# Reading an interface swap by swap: a minibinder on an ACT domain

Target, a bacterial ACT domain protein (possibly one domain of a longer chain): MYKNQIRLTLLTQEGEFSVSGTVFNEDTPKIVEINHFEMDIEPKGRMILFRNNDTPGVIGHVGTTLAKYNINIADFRLGRYGKEALAVILVDDEVSNEVIKELSSIKACLAIKYVVL

Starting binder, a minibinder: MTPVMRRLRRELGLDDPETRLLAKLVGIVQVLQGDDPEATLEVENVNSGAVVTLNAEEIREAV

In silico complex, binder last:
């Protein structure tokens, strides 16, 4: 039996963002779309949501910062959102407030959240 | 389950695994909404065509 696909479309002053998901095989949740890009992301574990102004080098800076704190990136996805981007970063290690604070200080950073799913 | 999530589950016709997925997706949306008081969220069951629209307060309270 085919499971429902759920689409969320957020409209803010900064533009539109969409995310879609479904449950495969009765028990396997997946994010299958972010901002019209096809995805294959299991929505579990430690996730950093990093909204940024989509400039060259910003993702490299995030990677370098995480490496400084010995945090391994398990998966990385980037979606565009109006004139901005959202980086979805799955990590293998716990992310302290100190790490979030340093990431938030990156010039290109527009917003950052840490979610454990 | 919050009242907003209960409404979403009911109106969109979702089962338990789908409702748990929706809660995670709403959590992501909450990050992107930030403090925008005019944000709106459209939640659609693509298969059935059912749609629920949430205002900024409801988004913040959903999960």
């Amino acid at each position: 039996m085919y499971k429902n696909q759920i689409r969320l479309t957020l409209l803010t002053q900064e533009g539109e963002f969409s995310v879609s998901g479904t449950v495969f095989n009765e028990d396997t949740p997946k994010i299958v779309e972010i901002n019209h890009f096809e995805m294959d992301i299991e929505p579990k574990g430690r996730m950093i949501l990093f909204r940024n102004n989509d400039t060259p080098g910003v993702i490299g800076h995030v990677g370098t910062t995480l490496a400084k704190y010995n945090i391994n990136i398990a998966d990385f996805r980037l979606g565009r959102y109006g004139k901005e981007a959202l980086a979805v970063i799955l990590v293998d290690d716990e992310v302290s407030n100190e790490v979030i604070k340093e990431l938030s200080s990156i010039k290109a950073c527009l917003a950052i959240k840490y979610v454990v799913l | 389950m919050t009242p907003v999530m209960r409404r979403l589950r009911r109106e969109l016709g979702l089962d338990d695994p789908e409702t748990r997925l929706l809660a995670k997706l709403v959590g992501i949306v909450q990050v992107l909404q930030g403090d925008d008081p005019e944000a709106t969220l459209e939640v659609e069951n693509v298969n059935s065509g059912a749609v629920v629209t949430l205002n900024a307060e409801e988004i913040r309270e959903a999960v």

The binder covers one face of the target. Its strand 1 lines up beside the target strand that runs from I6 to L11, and backbone hydrogen bonds join T40, E42 and E44 of the binder to L11, T9 and R7 of the target. Binder V46, just past the strand, adds another to the target's Q5. The binder's helix 2 lies across a mostly nonpolar surface that includes the target's I6, L8, L10, F17, V19 and V23. Polar target residues, K3 and N4, sit at one edge, where the binder's D15, E18 and N45 meet them.

Every structure here, and every verdict on binding, is computed; nothing has been measured in a laboratory. Each step applies one or more swaps to the parent, the best design so far. A variant predicted to bind better becomes the new parent; otherwise the parent stays.

## Helix 2 and the loop that follows it

Problem. Would the K24M variant bind the target less well than the parent?

Solution. No, it is predicted to bind about as well, so the parent stays. K24 is on helix 2, where its side chain hydrogen-bonds to the backbone of the target's P43 and packs against P43 and L117. M24 loses that bond and the L117 contact, but rests on the target's P29 and P43. Nonpolar packing may make up for the lost polar contact.

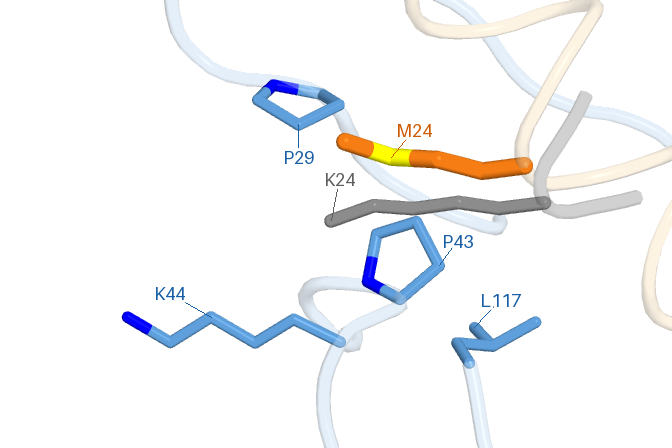
Close-up of K24M, with the old side chain in gray, the new one in orange and the target's P29, P43, K44 and L117 in blue. Dashes in these pictures mark polar contacts in a single prediction; a bond that most other predictions lack is treated as absent in the text.

Problem. Tell me what P37D/L41I does to affinity for the target.

Solution. The prediction is that it leaves affinity unchanged, and the parent is kept. P37, in the loop after helix 2, only grazes the target's Q13, and D37 has no lasting contact at all. L41, on strand 1, covers the target's L8, T9 and L10, while I41 keeps only L8. Both positions lose contact at no predicted cost, and the contacts don't say why.

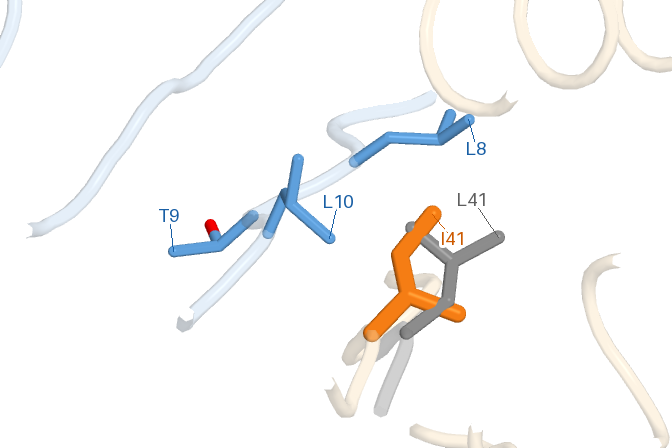
Close-up of L41I beside the target's L8, T9 and L10.

Problem. Suppose the parent acquires L22F/V31L. Which direction would binding move?

Solution. Probably nowhere; binding is predicted to stay flat, and the parent is unchanged. Both positions are on helix 2. F22 keeps the contacts of L22, with the target's I6 and L8. V31 touches the target's L49 and K113, whereas L31 leans on V115 instead. Binder N45 also picks up I6. All the side chains involved in the swaps are nonpolar, which may be why the surface accepts the exchange.

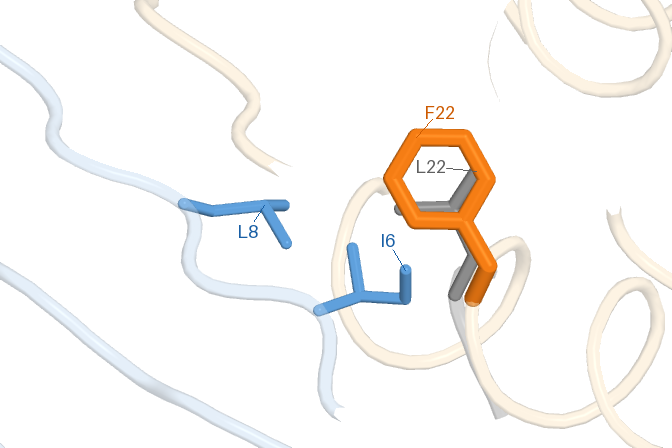
Close-up of L22F beside the target's I6 and L8.

Problem. Would the V29I/A39V variant bind less well than the parent?

Solution. No, about as well by prediction, and the parent carries on. On helix 2, I29 keeps the contacts of V29 with the target's L8 and L10 and adds F17. In the loop before strand 1, A39 only skims the target, while V39 packs on L10 and T12. Nearby, binder D36 loses its contacts with the target's T12 and Q13, and E38 gains a hydrogen bond to Q13. The new packing may simply be offset by what D36 gives up.

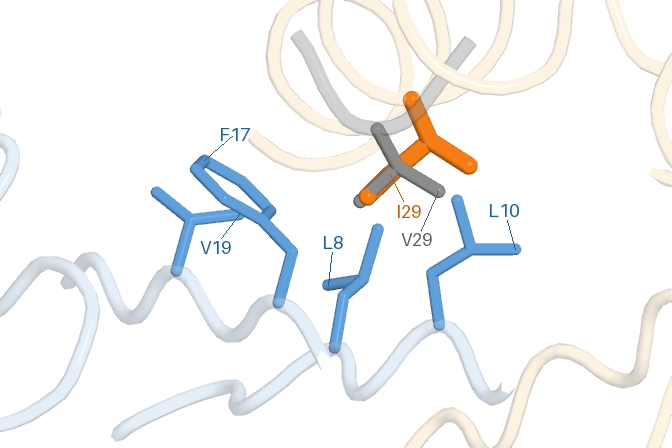
Close-up of V29I beside the target's L8, L10, F17 and V19.

## The edge strand and the first loop

Problem. Tell me what E44Y does to affinity for the target.

Solution. Nothing, as far as the prediction shows; the parent stays. E44 is on strand 1, opposite the target's R7. Its backbone bonds to the backbone of R7, and its acidic side chain forms a salt bridge with the same residue. Y44 gives up the salt bridge, keeps the backbone bond and lays its ring against R7. An aromatic ring can sit well beside a positive charge, which may explain the even result.

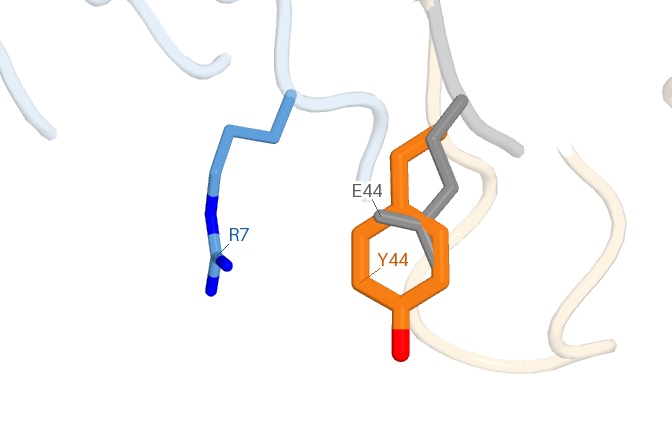
Close-up of E44Y beside the target's R7.

Problem. Imagine the parent with L14M/Q33R. Which way would binding go?

Solution. Most likely neither way: the predicted binding is level, and the parent is retained. L14, in the loop before helix 2, packs on the target's I6, and M14 does the same with another nonpolar side chain. Q33, near the end of helix 2, merely skims the target's L10 and T12, while the longer R33 packs on L10. That extra contact brings no predicted gain.

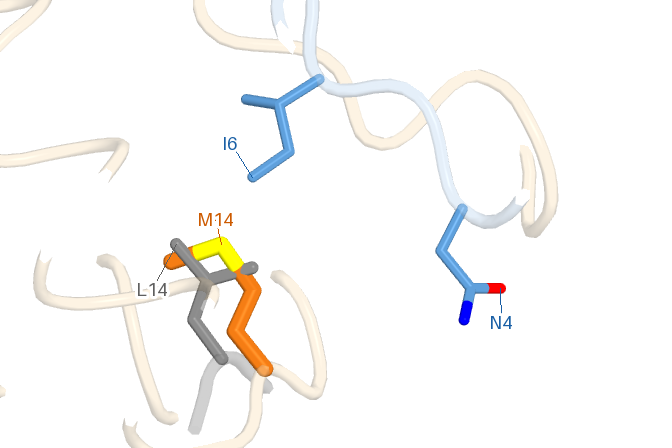
Close-up of L14M beside the target's N4 and I6.

## The first turns of helix 2

Problem. Would the L21I/L22V variant bind the target less well than the parent?

Solution. No, the prediction puts it about level, so the parent remains. L21 sits over the target's G21, T22, V23 and P29. I21 holds on to G21 and P29, adds P43 and loses the other two. V22, smaller than leucine, keeps the target's I6 but no longer packs on L8. Around them, K24 loses its bond to the backbone of P43, while E18, L25 and N45 pick up K3, S20 and I6 of the target. Losses and gains may roughly cancel, with the surface still covered by nonpolar side chains.

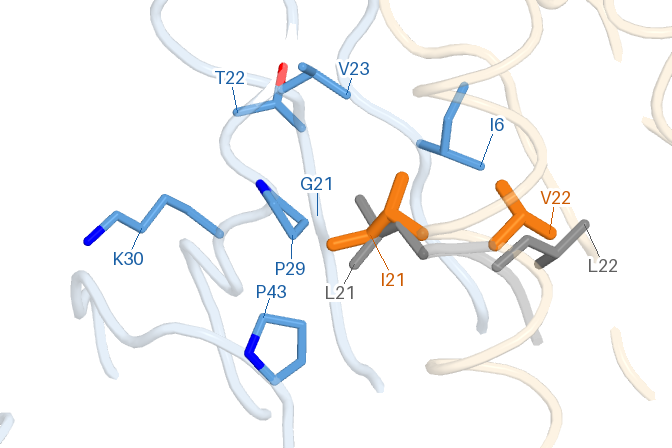
Close-up of L21I and L22V beside the target's I6, G21, T22, V23, P29, K30 and P43.

Problem. Tell me what P17L/E38H does to affinity for the target.

Solution. It is expected to leave it where it was, and the parent is not replaced. P17, at the start of helix 2, packs on the target's V23, and so does L17. E38, in the loop before strand 1, lightly touches the target's L11 and Q13, and H38 does no more. Elsewhere, binder L21 loses V23 while N47 gains a hydrogen bond to the backbone of K3. With the swapped positions making the same contacts as before, a flat result is unsurprising.

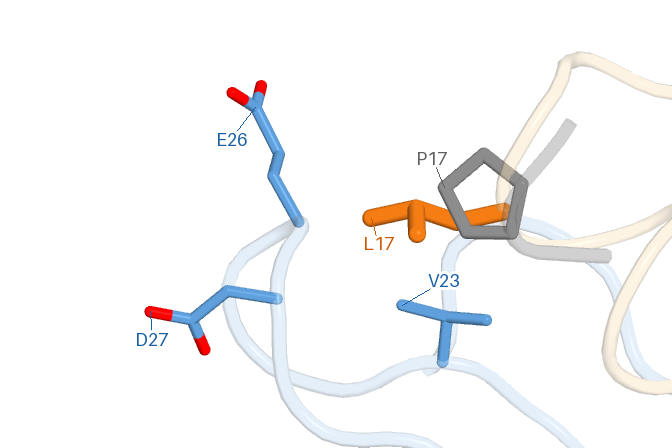
Close-up of P17L beside the target's V23, E26 and D27.

## Helix 3 and the ends of strand 1

Problem. If the parent took on I59F, which direction would binding move?

Solution. Probably neither; the computed binding holds steady and the parent stands. I59 is on helix 3, at the margin of the interface, where it just reaches the target's L10. The larger, aromatic F59 packs on L10 properly. Binder V29 also gains the target's F17, while L41 loses T9. The contacts alone don't show why the added packing fails to help.

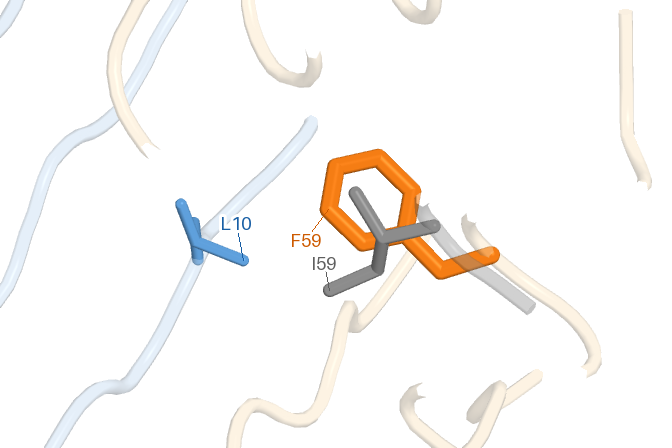
Close-up of I59F beside the target's L10.

Problem. Would the V26Q/N45D variant bind less well than the parent?

Solution. No, it is predicted to do about as well, and the parent is kept. V26, on helix 2, grazes the target's L8, and Q26 packs on it. N45, at the end of strand 1, hydrogen-bonds to the target's N4 and packs on it; D45 keeps the bond but not the packing. Nearby, binder D15 loses its salt bridge with K3, and E18 loses its bond to the backbone of N4 along with its packing there. The backbone of N47 gains a hydrogen bond to N4. Those polar contacts at the edge may count for little in the prediction.

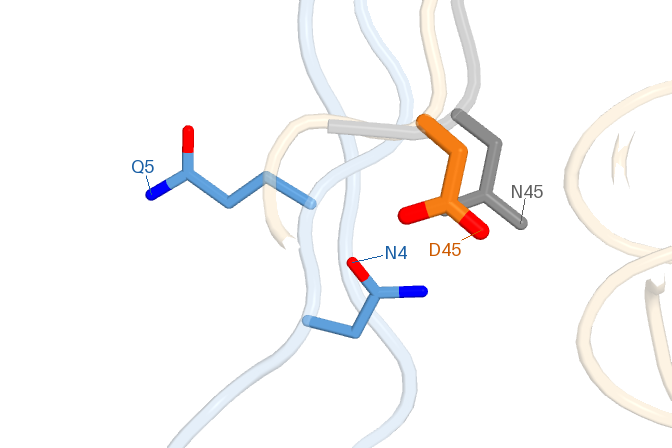
Close-up of N45D beside the target's N4 and Q5.

Problem. Tell me what A39G does to affinity for the target.

Solution. The model sees no change, so the parent continues. A39, in the loop before strand 1, has only light contact with the target's L10, L11 and T12. G39, with no side chain beyond a hydrogen, still brushes L11 and T12, and binder D36 no longer packs on Q13. Since A39 offers so little to begin with, there may be little to lose.

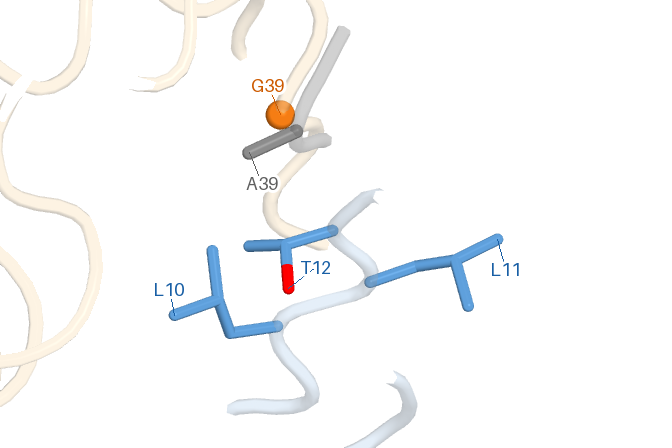
Close-up of A39G beside the target's L10, L11 and T12.

## The middle of helix 2 and the facing strand

Problem. Suppose the parent acquires G27M. Which direction would binding move?

Solution. Upward, according to the prediction, and plainly so; this variant becomes the new parent. G27 is on helix 2 and has no lasting contact with the target. M27 packs on the target's L117, and binder E18 now also packs on K3. This is a lone swap, so the predicted gain belongs to it. A likely reason is size and polarity: a long nonpolar side chain now covers a nonpolar residue that glycine cannot reach.

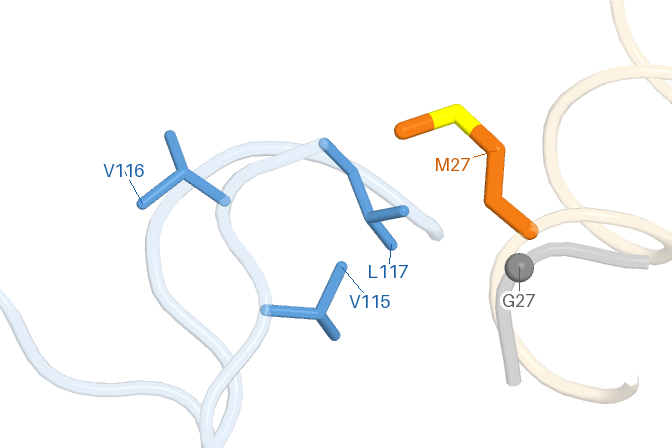
Close-up of G27M beside the target's V115, V116 and L117.

Problem. Would the D36E/L41Y variant bind less well than the parent, which now carries M27?

Solution. No, about as well is the prediction, and the M27 parent stays. D36, in the loop after helix 2, contacts the target's T12 and Q13 and bonds to the backbone of Q13; E36 keeps only T12. On strand 1, Y41 retains L8 and L10 of the target but not T9. Helix 2 resettles slightly: L25 trades L8 and I31 for I6, L22 lets go of L8, and V26 takes it up. E42 also gains L11. This shuffling among neighbors may be what keeps the balance.

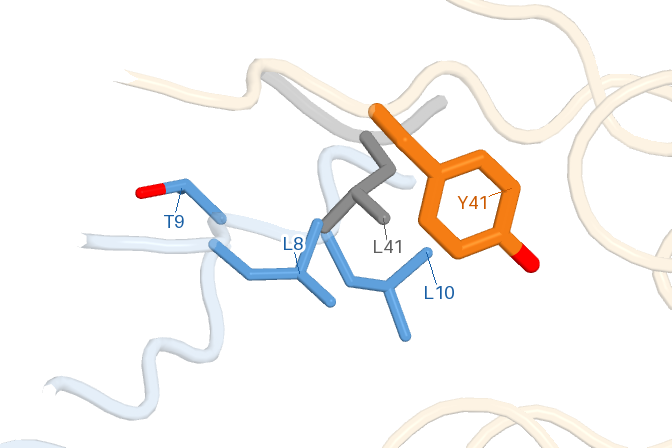
Close-up of L41Y beside the target's L8, T9 and L10.

Problem. Tell me what L41S does to affinity for the target.

Solution. By prediction, it leaves it unchanged, and the parent is the same as before. L41 packs on the target's L8, T9 and L10, whereas the small, polar S41 only brushes T9 and L10. Binder L25 picks up I6. Losing a nonpolar side chain here might be expected to hurt, but perhaps other binder residues that touch L8 and L10, such as V29, cover enough of the patch.

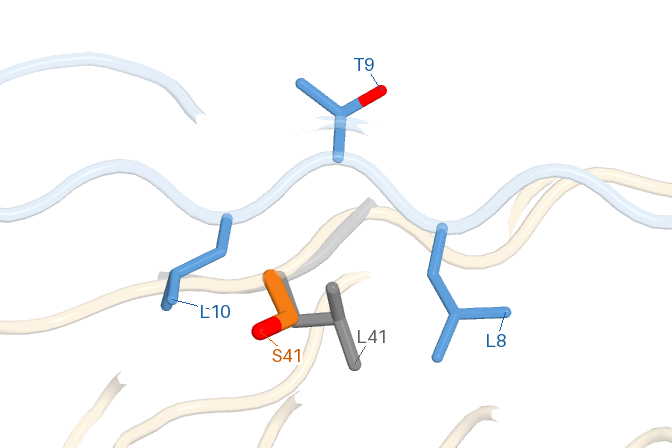
Close-up of L41S beside the target's L8, T9 and L10.

Problem. Picture the parent with V31L alone. Which way would binding go?

Solution. Downward, the prediction says, so the swap is dropped. In this parent, V31 on helix 2 packs on the target's L49, K113 and V115. L31 keeps the first two and loses V115, and binder Q33 loses L10. The larger side chain may fit less well here. The same swap looked neutral earlier, but it was then paired with L22F in a parent without M27, so the penalty may depend on its surroundings.

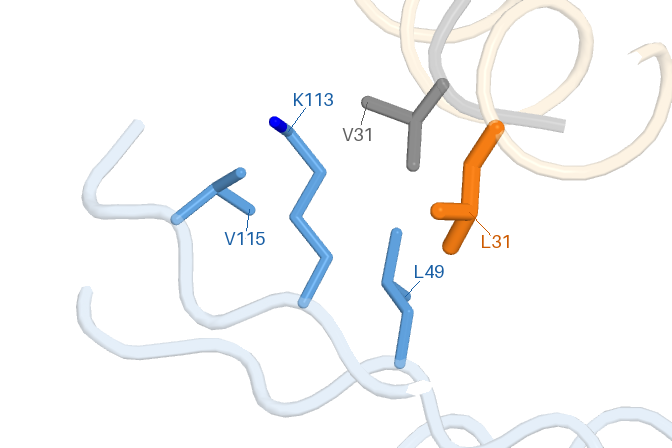
Close-up of V31L beside the target's L49, K113 and V115.

## The far end of helix 2 and the strand's edges

Problem. Would the L32Y/E42T variant bind the target less well than the parent?

Solution. No, it is predicted to bind better, and it becomes the parent, now with M27, Y32 and T42. L32, on helix 2, packs on the target's F17. Y32 keeps F17 and adds L49 and K113, and binder V29 gains F17 too. On strand 1, T42 keeps the backbone bond that E42 makes with T9. The wider reach of the tyrosine ring is a plausible source of the gain, but the two swaps came together, so neither can be given the credit.

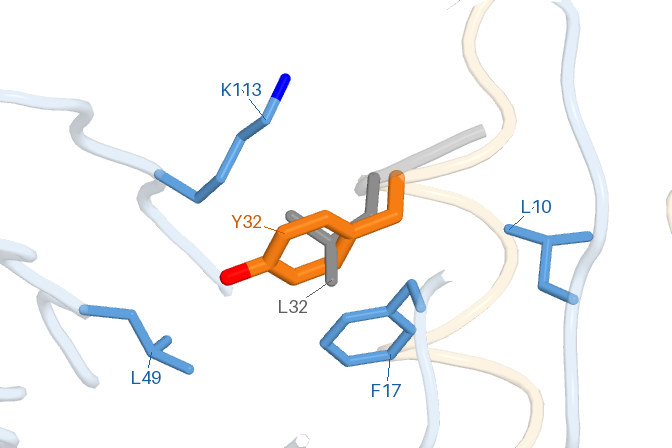
Close-up of L32Y beside the target's L10, F17, L49 and K113.

Problem. Tell me what D36Q/N45E does to affinity for the target.

Solution. No change is predicted, and the parent stays in place. Q36 gives up the contacts of D36 with the target's Q13, but hydrogen-bonds to T12 and packs on T12 and E14. E45 bonds to N4 and packs on it, just as N45 does. Binder D15 loses its salt bridge with K3, and E18 loses its packing on N4 and its bond to that residue's backbone. New polar contacts may stand in for the old ones.

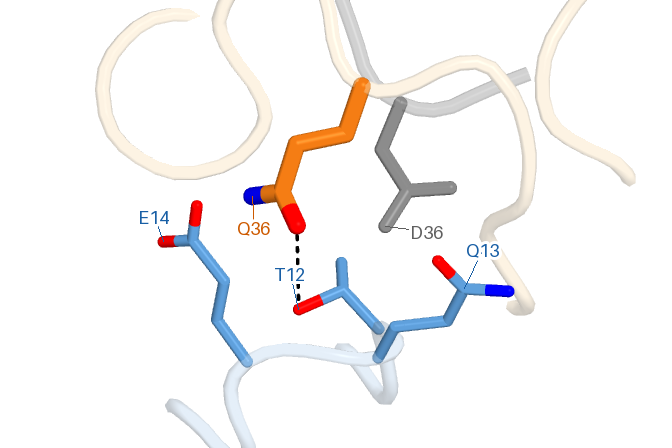
Close-up of D36Q beside the target's T12, Q13 and E14.

Problem. If the parent acquires V46H, which direction would binding move?

Solution. Most likely it stays flat, and the parent is not displaced. V46 follows strand 1. H46 keeps its backbone bond with the target's Q5 and its packing on Q5 and R7. Farther off, D15 loses its salt bridge with K3, E18 its bond to the backbone of N4, and L22 its contact with I6. The position itself keeps all its contacts, which may outweigh those losses.

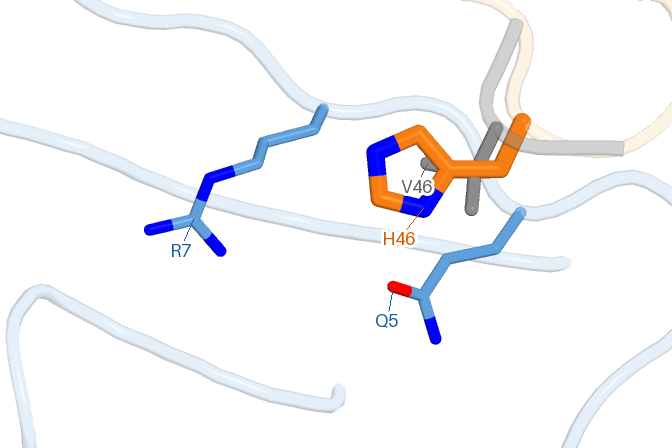
Close-up of V46H beside the target's Q5 and R7.

## The whole interface

The best design is the starting binder with G27M, L32Y and E42T. It is predicted to bind far better than the start, and its modelled interface is a confident one.

Final binder: MTPVMRRLRRELGLDDPETRLLAKLVMIVQVYQGDDPEATLTVENVNSGAVVTLNAEEIREAV

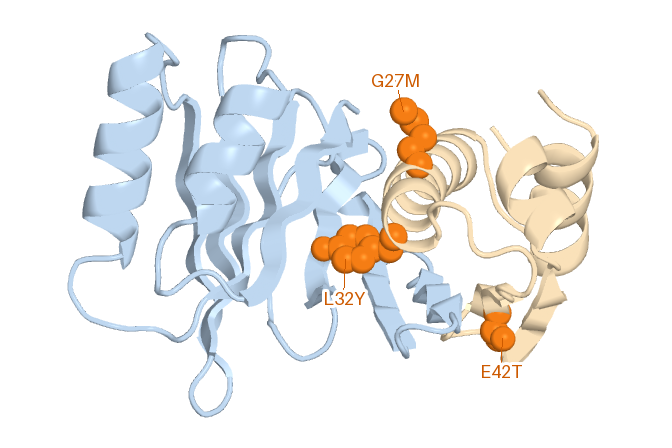
The whole final complex, with the target in pale blue, the binder in pale orange and the side chains that differ from the start as orange spheres.

## What this target wants from a binder

The predictions favor a helix that covers the target's nonpolar surface with nonpolar side chains. The clearest case is position 27, where methionine reaches L117 and glycine reaches nothing; it is the one gain that rests on a single swap. Position 32 seems to suit an aromatic side chain that spans F17, L49 and K113, though that lesson is shared with threonine at 42. Position 31 is best left as valine, since leucine alone is predicted to weaken binding in the improved design.

Positions 14, 17, 21, 22 and 29 accept other nonpolar side chains, mostly in paired swaps, without predicted gain or loss. Polar replacements were not tried there, so their cost is unknown.

The strand wants its backbone pairing with the target's Q5, R7, T9 and L11, and the swaps at 42, 44 and 46 all keep it. Its side chains look freer: 41 tolerates even serine, and 44 can trade a salt bridge for a ring against R7. At 45, a side chain that can hydrogen-bond to N4 is enough in the variants tried. Positions 36 and 39 also show little sensitivity.

What to avoid, then, is leaving a gap over L117 or enlarging position 31. It also seems unwise to count on every extra contact: better packing on L10 from position 59 brings no predicted gain, and losing the salt bridge between D15 and K3 accompanies several flat results.